Scientist: The target is the ATP-cone domain of the transcriptional repressor NrdR from Dechloromonas aromatica.

Target sequence: PQVVKKNGLRTEFSRAKLRASLELALRKRPVSIESVDAAVADIEERLLSAGEREVTTQQLGELVMRELKKLDKVAYIRFASVYRNFEDVDA

Starting minibinder sequence: SRRILRRVARLFGLWDRIYDRASAKLARATGRRAARLRAQLARLDRLAVGLQNISWNLAFVGNDSPANKRRYRASLRSIRRGLRRTRRAVRRIN

Computed backbone of the complex, before any changes:
């Protein structure tokens, strides 16, 4: 699906980019590779089962936050700071 | 965008090394030494947020206008300076 920003710009969803974002948030955290792979798969499955051709960056950020909260509180807090700043940006 | 993202990756490499050194020292520290090391780890966490912000905006969101790229490059310079300062501070805590 395409990822749509609040300002209307679109970009292709990338599983690799999603994984990289999770890995950055989980840097130096005691979370297994298997757990990260499962989180990526869960997000991807939720996107596919919704059937939407487009997804907002807000929706993606919320899915990432949900998975990180399950995986590691420190990583969740790190990402929440990034996500909230991004979400508050308006044209 | 690939050039900026490679710089992000490189700076996370430096970040990793400083983090490992501070963490190893913290494991053996008490009192004032431990407090100073925790402060440096907190600075590292803030620098990681900065790197992650750039990565999220470029790689995932696609905010790659020339103006934004200039801002990201300036941020990377500031983060690199902060990382080097933190590295020096951690080295001096014995």
């Amino acid at each position: 699906p395409q990822v749509v920003k609040k300002n209307g710009l679109r970009t292709e969803f990338s599983r690799a980019k999603l994984r990289a974002s999770l890995e950055l948030a989980l840097r130096k955290r005691p979370v297994s590779i298997e757990s990260v792979d499962a989180a990526v798969a869960d997000i991807e499955e939720r996107l596919l089962s919704a059937g939407e051709r487009e997804v907002t960056t807000q929706q993606l950020g919320e899915l990432v936050m949900r998975e990180l909260k399950k995986l590691d509180k420190v990583a969740y807090i790190r990402f929440a700071s990034v996500y909230r700043n991004f979400e508050d940006v308006d044209a | 965008s690939r050039r900026i993202l490679r710089r992000v990756a490189r700076l996370f490499g430096l970040w990793d090394r400083i983090y490992d050194r501070a963490s190893a020292k913290l494991a053996r520290a008490t009192g004032r030494r431990a407090a100073r090391l925790r402060a440096q780890l907190a600075r590292l966490d803030r620098l990681a947020v900065g790197l992650q912000n750039i990565s999220w905006n470029l790689a995932f969101v696609g905010n790659d206008s020339p103006a934004n790229k200039r801002r990201y490059r300036a941020s990377l310079r500031s983060i690199r300076r902060g990382l080097r300062r933190t590295r020096r501070a951690v080295r001096r805590i014995n």

Colleague: All structures and binding outcomes here are computed predictions, not measurements.

Scientist: Binder Asn53, in helix 2, rests against target Val82. True or false: the Asn53Thr variant binds less tightly than the start.

Colleague: False; it is predicted to bind more tightly, and becomes the baseline for further replacements. Threonine only grazes Val82, but binder Trp56 gains target Leu60 and Val64, so the benefit may come from a better-seated tryptophan.

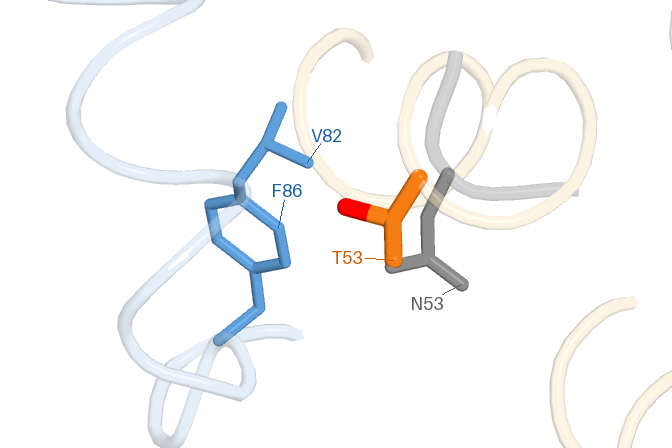
Asn53Thr near target Val82 and Phe86, with the old side chain gray, the new one orange and target residues blue. Dashes in these pictures mark polar contacts in a single prediction; the text goes by what most predictions agree on, which may be fewer bonds.

Scientist: Could Val49Gln + Gln52Thr + Trp56Ser + Ser78Thr cost some grip? On the target, Val49 touches Arg78 and Ser81; Gln52 touches Leu24, Ala25 and Val82; and Trp56 spans Ser21, Leu60, Gly61, Val64, Phe79 and Val82. Binder Ser78, in helix 3, has no lasting contact.

Colleague: Yes, the predicted grip loosens greatly. Ser56 keeps only Val82, Thr52 only Ala25 and Gln49 only Arg78. Removing the broad indole ring probably leaves a hydrophobic patch poorly filled, though its share isn't isolated.

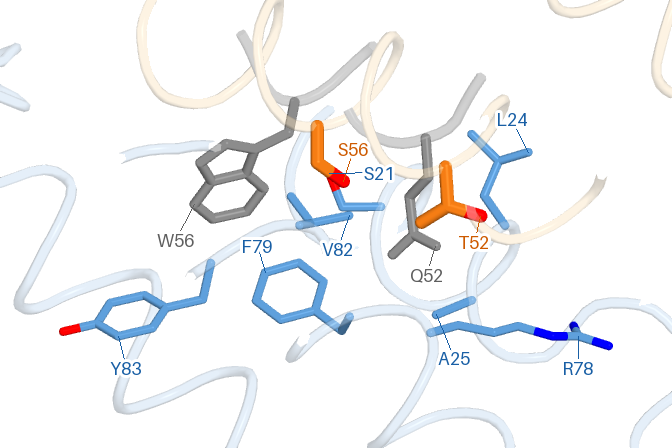
Trp56Ser and Gln52Thr near target Leu24, Ala25, Phe79 and Val82.

Scientist: Binder Ser55, in helix 2, just brushes target Leu24. Is Ser55Ala affinity-enhancing, affinity-reducing or affinity-neutral?

Colleague: Affinity-neutral in the prediction, so the baseline keeps serine. Alanine brushes Leu24 too, while binder Gln52 loses target Ala25. The hydroxyl seems to contribute little.

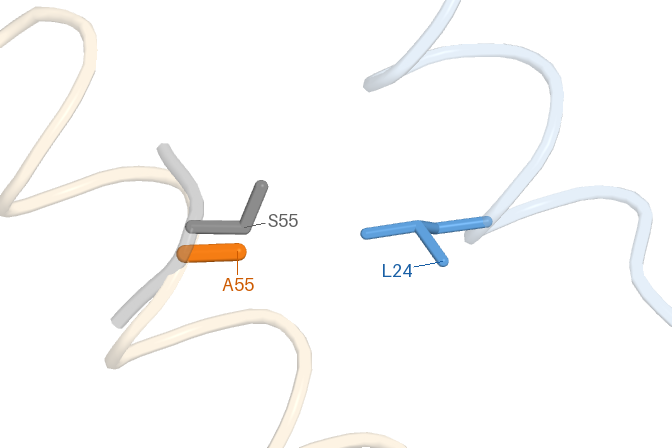
Ser55Ala beside target Leu24.

Scientist: Is Arg43Met + Thr53Lys + Val61Ala + Ser78Val likely to strengthen binding? Thr53 grazes target Val82, Val61 lies against target Thr57, and the other two lack steady partners.

Colleague: No, it is predicted to weaken it. Lys53 reaches target Val82 and Asn85, but Ala61 only skims target Thr57 and Asp90. Thinner packing at the end of helix 2 may contribute, at least in this combination.

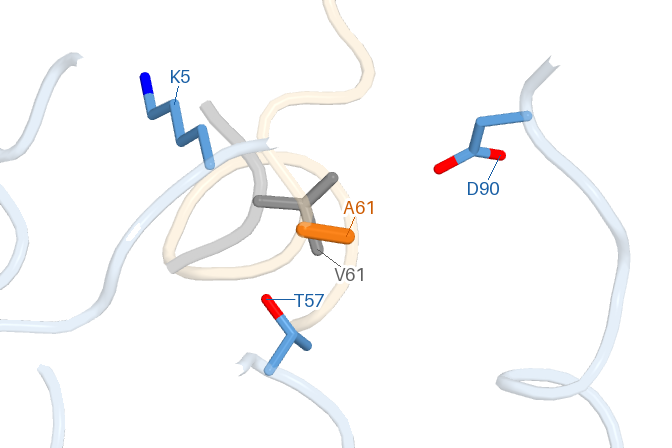
Val61Ala near target Lys5, Thr57 and Asp90.

Scientist: I need a binder at least as good as the baseline. Does Asp16Glu + Arg85Met clear that bar? Asp16, in helix 1, forms a salt bridge with target Arg27 and touches Lys28; Arg85, in helix 3, has no stable target contact.

Colleague: No, its predicted binding falls far short. Glu16 keeps both interactions, Met85 stays unengaged, and binder Gln52 gains a hydrogen bond to the target's Ser21 backbone. These contacts don't explain the drop.

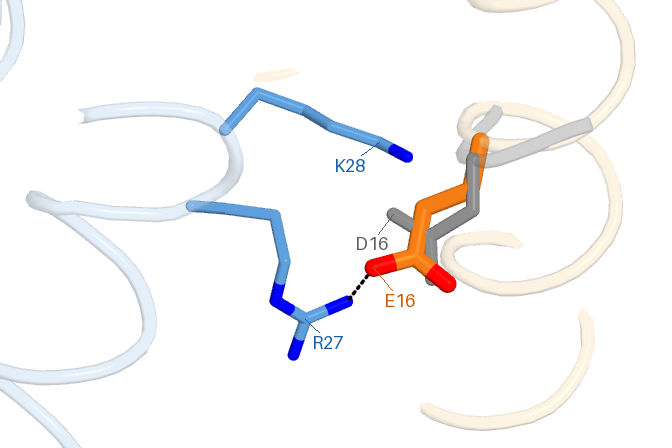
Asp16Glu, from the paired replacement, with target Arg27 and Lys28.

Scientist: True or false: Asp16Glu alone, at that same site beside target Arg27 and Lys28, binds less tightly than the baseline.

Colleague: True, modelled binding is weaker, though less severely than with the pair, suggesting Arg85Met adds a cost. The salt bridge survives; perhaps glutamate's longer, more flexible side chain is harder to hold in place.

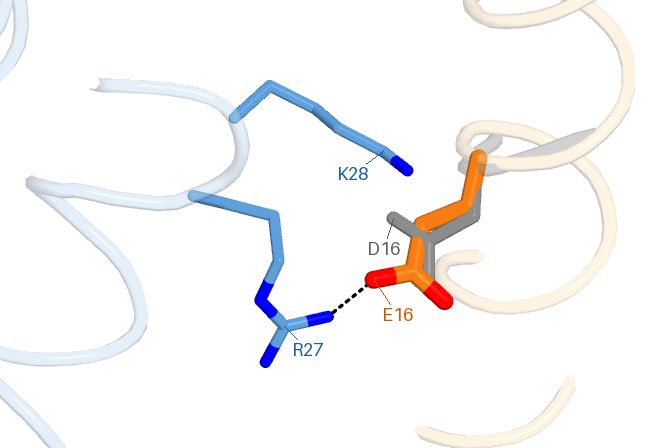
Asp16Glu alone, with target Arg27 and Lys28.

Scientist: Binder Trp15 lies against target Arg27 and Lys28, Thr53 skims target Val82, and Gly50 and Ser78 have no regular partners. Could Trp15Asp + Gly50Trp + Thr53Trp + Ser78His loosen the grip?

Colleague: Yes, the expected grip loosens sharply, and no reliable bound arrangement emerges. Stripping an aromatic face from those long target side chains could hurt, as could crowding helix 2 with tryptophans.

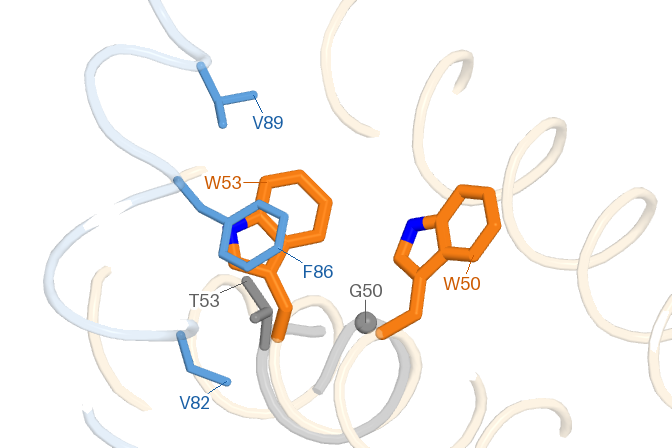
Thr53Trp and Gly50Trp near target Val82, Phe86 and Val89.

Scientist: How would you categorise Asp45Glu + Val49Glu + Thr53Gln + Ser78Lys? Asp45 forms a salt bridge with target Arg78, Val49 touches target Arg78 and Ser81, and Thr53 grazes target Val82.

Colleague: Affinity-reducing, as computed. Glu45 keeps the bridge and Gln53 settles against Val82, but Glu49 makes only glancing contacts. Compact, nonpolar valine may cover the arginine's hydrocarbon stem better than an acid does.

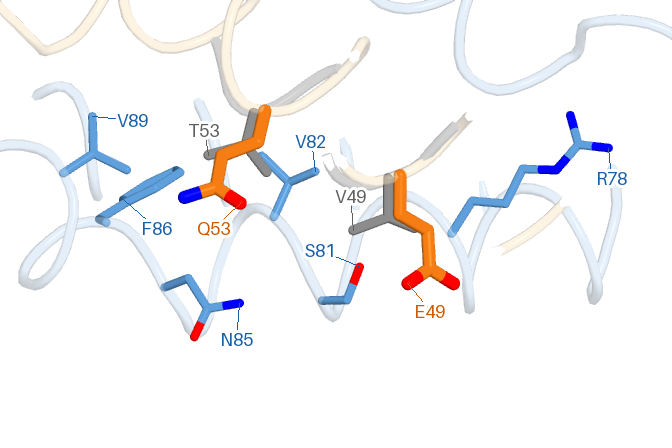
Val49Glu and Thr53Gln near target Arg78, Ser81 and Val82.

Scientist: Binder Val61 sits against target Thr57. Is Val61Glu likely to strengthen binding?

Colleague: No, weaker binding is expected. Glu61 hydrogen-bonds to Thr57 and the target's Lys6 backbone, but binder Trp56 loses target Val64. The new bonds may not repay that loss and the cost of pulling a carboxylate from water.

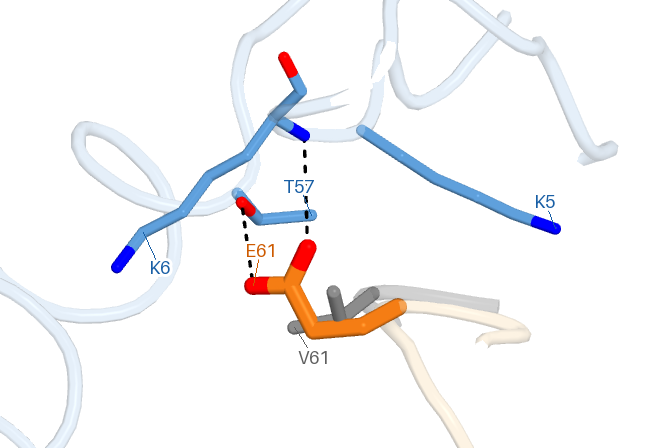
Val61Glu near target Lys5, Lys6 and Thr57.

Scientist: Binder Trp56 covers the patch around target Phe79, and Phe60, a helical turn along, touches target Lys17, Leu18 and Leu60. Does Trp56Leu + Phe60Ile at least match the baseline?

Colleague: No, it falls far short in the prediction, and the binder can't be placed with confidence. Both side chains remain hydrophobic, so size and shape probably matter at one or both positions.

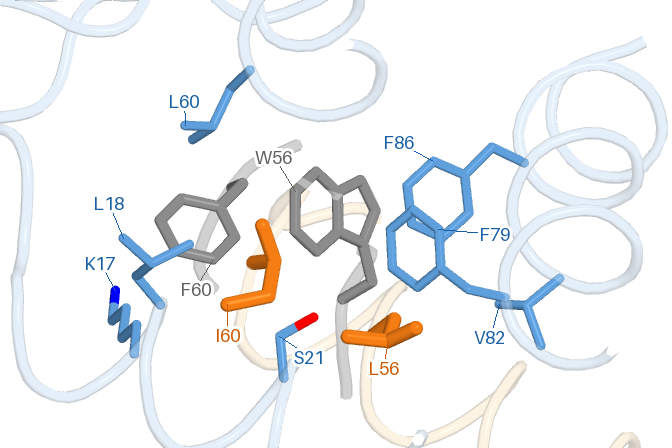
Trp56Leu and Phe60Ile near target Lys17, Leu60, Phe79 and Val82.

Scientist: True or false: Arg43Met + Val49Gln + Gly62Trp + Ser78Tyr binds less tightly than the baseline. Val49 meets target Arg78 and Ser81, while Gly62, in a binder loop, lightly touches target Lys5 and Leu9.

Colleague: True, as modelled. The Trp62 backbone hydrogen-bonds to Lys5, but Gln49 again loses Ser81. That fits a preference for valine at 49 without proving it.

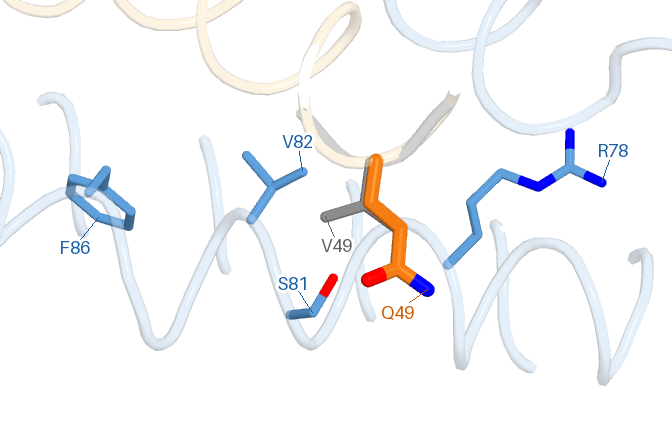
Val49Gln near target Arg78, Ser81 and Val82.

Scientist: Could Phe12Leu + Asp45Phe + Ser55Asn + Arg85Val cost some grip? Phe12 leans on target Leu24 and Arg27, Asp45 pairs with target Arg78, and Ser55 brushes Leu24.

Colleague: Yes, the computed grip loosens. Leu12 keeps both partners and Asn55 rests on Leu24, but Phe45 meets Arg78 without a salt bridge. Binder Val49, Trp56 and Ala59 also lose contacts. The missing charge pair is one plausible cause.

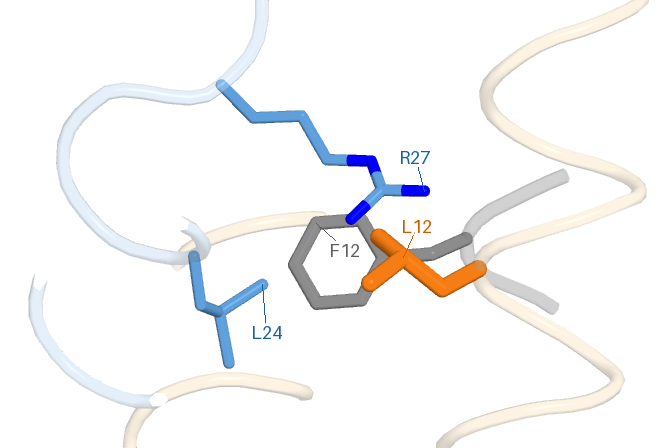
Phe12Leu beside target Leu24 and Arg27.

Scientist: Binder Arg85 has no steady partner on the target. Does Arg85Lys enhance affinity, reduce it or leave it alone?

Colleague: Predicted affinity is about the same, so arginine stays. Lys85 is also unengaged, while binder Gln52 gains a hydrogen bond to the target's Ser21 backbone. Given the methionine result, positive charge here may help indirectly.

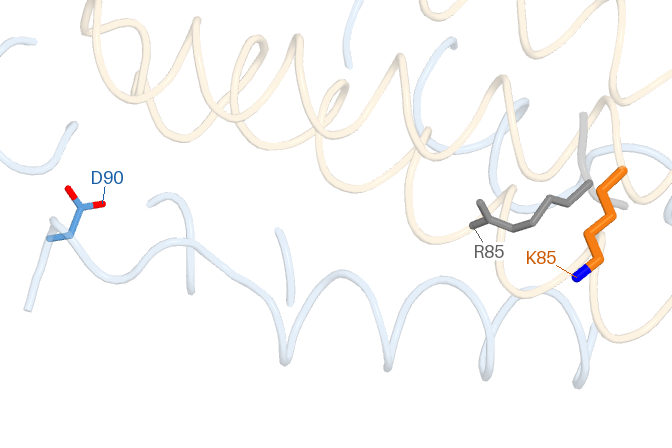
Arg85Lys with target Asp90.

Scientist: Binder Gln52 nestles among target Leu24, Ala25 and Val82, while Ser78 holds no contact. Is Gln52Asp + Ser78Lys likely to strengthen binding?

Colleague: No, the prediction is weaker binding. Asp52 loses Ala25, and Lys78 finds no partner. A short, charged side chain probably suits this nonpolar spot poorly.

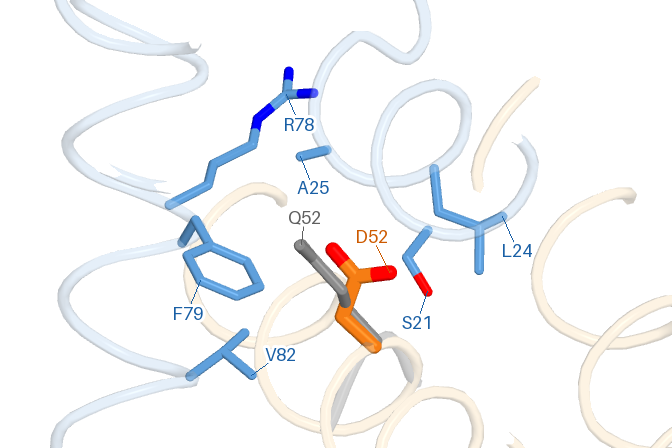
Gln52Asp near target Leu24, Ala25 and Val82.

Scientist: Does Arg46His + Trp56Val clear the baseline's bar? Arg46 has no consistent contact, whereas Trp56 reaches across target Ser21, Phe79, Val82 and their neighbours.

Colleague: No, expected binding falls far below it, with no dependable placement on the target. Valine is probably too small to replace the indole, in line with the serine and leucine variants.

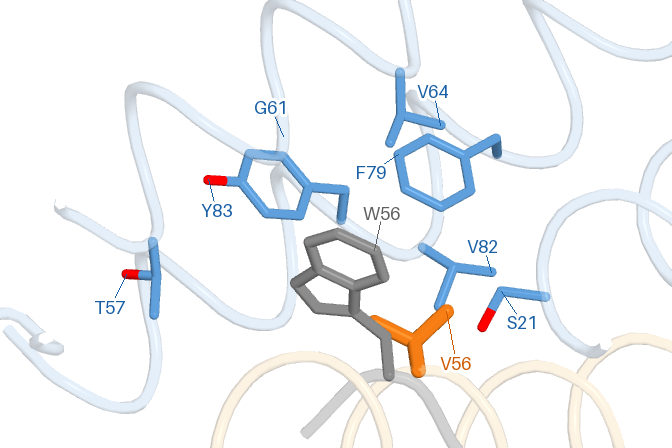
Trp56Val near target Ser21, Gly61, Phe79 and Val82.

Scientist: Binder Trp15 covers target Arg27 and Lys28, and Val61 touches target Thr57. True or false: Trp15Gln + Val61Asp binds less tightly.

Colleague: True, far less tightly by prediction, and the complex is too uncertain to read contacts from. Either replacement could contribute: earlier variants lacking Trp15 or carrying an acid at 61 also fare poorly.

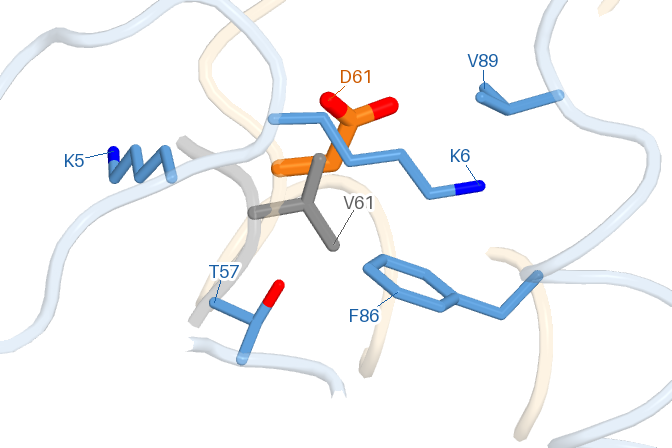
Val61Asp near target Lys5, Lys6 and Thr57.

Scientist: Binder Ala59 touches target Lys17, and Phe60 touches target Lys17, Leu18 and Leu60. Could Ala59Glu + Phe60Ile cost some grip?

Colleague: No, the predicted grip tightens, and both join Asn53Thr in the baseline. Glu59 grazes target Lys5 and Lys17; Ile60 keeps Lys17 and hydrogen-bonds through its backbone to Lys5. An acid near these lysines may help, though neither replacement is isolated. The earlier Trp56Leu + Phe60Ile loss now seems more attributable to position 56.

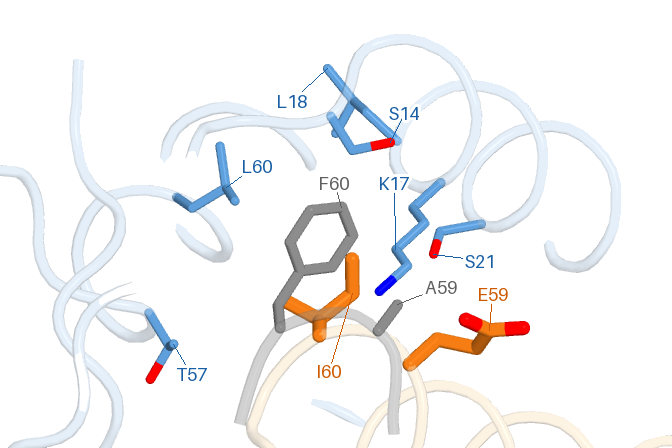
Phe60Ile and Ala59Glu near target Lys17, Leu18 and Leu60.

Scientist: Categorise Asp45Phe + Thr53Leu + Trp56Leu + Ile60Trp. On the target, Asp45 pairs with Arg78, Thr53 skims Val82 and Asn85, Trp56 covers Ser21, Gly61, Phe79, Val82 and Phe86, and Ile60 meets Lys5 and Lys17.

Colleague: Strongly affinity-reducing, as modelled. Leu56 retains Phe79, Val82 and Phe86, while Trp60 takes over Ser21 and Gly61. The Arg78 salt bridge disappears, and binder Trp15 loses target Arg27. A tryptophan one turn along apparently can't offset these changes.

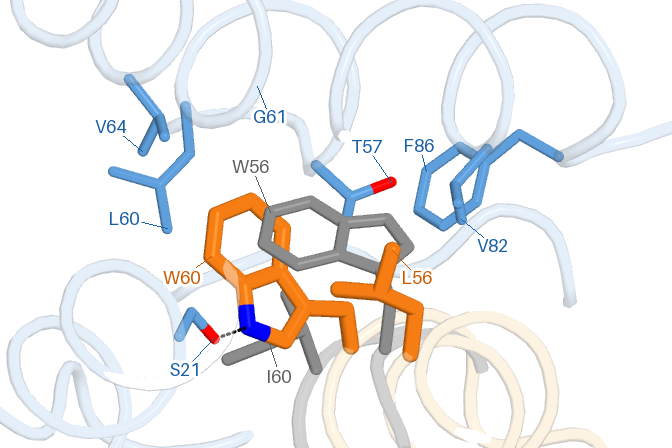
Ile60Trp and Trp56Leu near target Ser21, Gly61, Val82 and Phe86.

Scientist: Is Phe12Tyr + Gln52His + Ile60Phe + Val61Ala likely to strengthen binding? On the target, Phe12 touches Leu24 and Arg27; Gln52 touches Leu24, Ala25 and Val82; Ile60 meets Lys5 and Lys17; and Val61 brushes Lys5, Lys6 and Thr57.

Colleague: Yes, stronger binding is predicted, and this becomes the baseline. Tyr12 keeps the same partners. His52 adds target Phe79 and hydrogen-bonds to target Ser21 at both side chain and backbone. Phe60 regains target Leu60 and bonds through its backbone to Thr57, while Ala61 touches target Phe86 and pairs backbones with Lys6. Histidine's ability to both pack and hydrogen-bond may help, but the credit can't be divided.

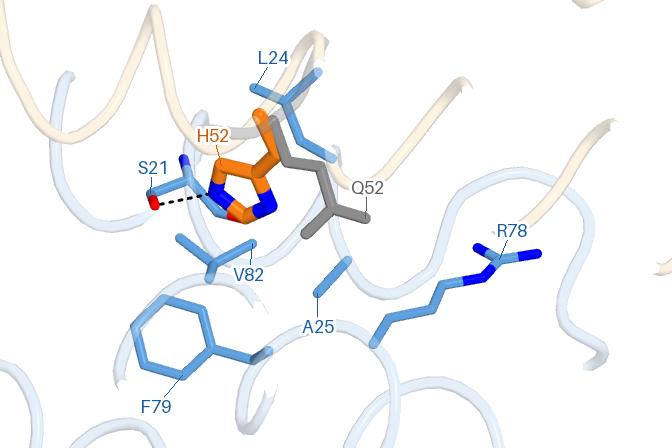
Gln52His near target Ser21, Leu24, Ala25, Phe79 and Val82.

Scientist: Which design is best overall?

Colleague: That last variant, predicted to bind far better than the start. It carries Phe12Tyr + Gln52His + Asn53Thr + Ala59Glu + Val61Ala: SRRILRRVARLYGLWDRIYDRASAKLARATGRRAARLRAQLARLDRLAVGLHTISWNLEFAGNDSPANKRRYRASLRSIRRGLRRTRRAVRRIN

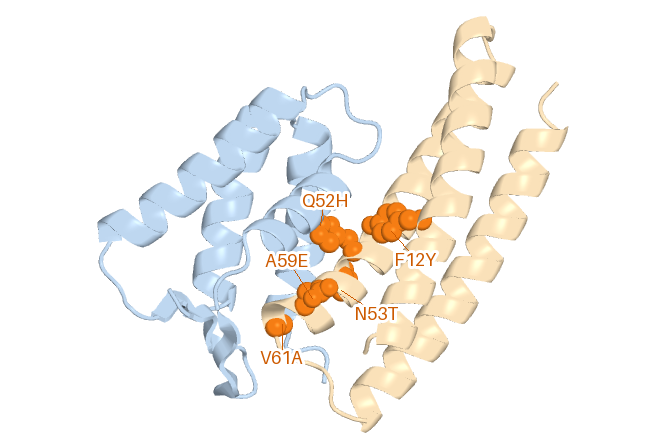
The final complex, with the target pale blue, the binder pale orange and side chains that differ from the start as orange spheres.

Scientist: What does this target want from a binder?

Colleague: On binder helix 2, the predictions favor a large aromatic, Trp56, over target Phe79 and Val82, with a polar ring, His52, at target Ser21 and compact Thr53 and Val49 alongside. Position 60 takes phenylalanine or isoleucine, and 61 a small nonpolar residue. On helix 1, they favor aromatics at 12, 15 and 19 against target Leu24, Arg27 and Lys28.

The target's positive charges are met by binder acids: Asp16 for Arg27, Asp20 for Lys28, Asp45 for Arg78 and Glu59 for Lys17, all salt bridges in the final model. The predictions disfavor glutamate at 16 or 61. On evidence from combined replacements only, they also argue against shrinking Trp15 or Trp56, removing the charge at 45 or 85, and placing acids at 49 or 52.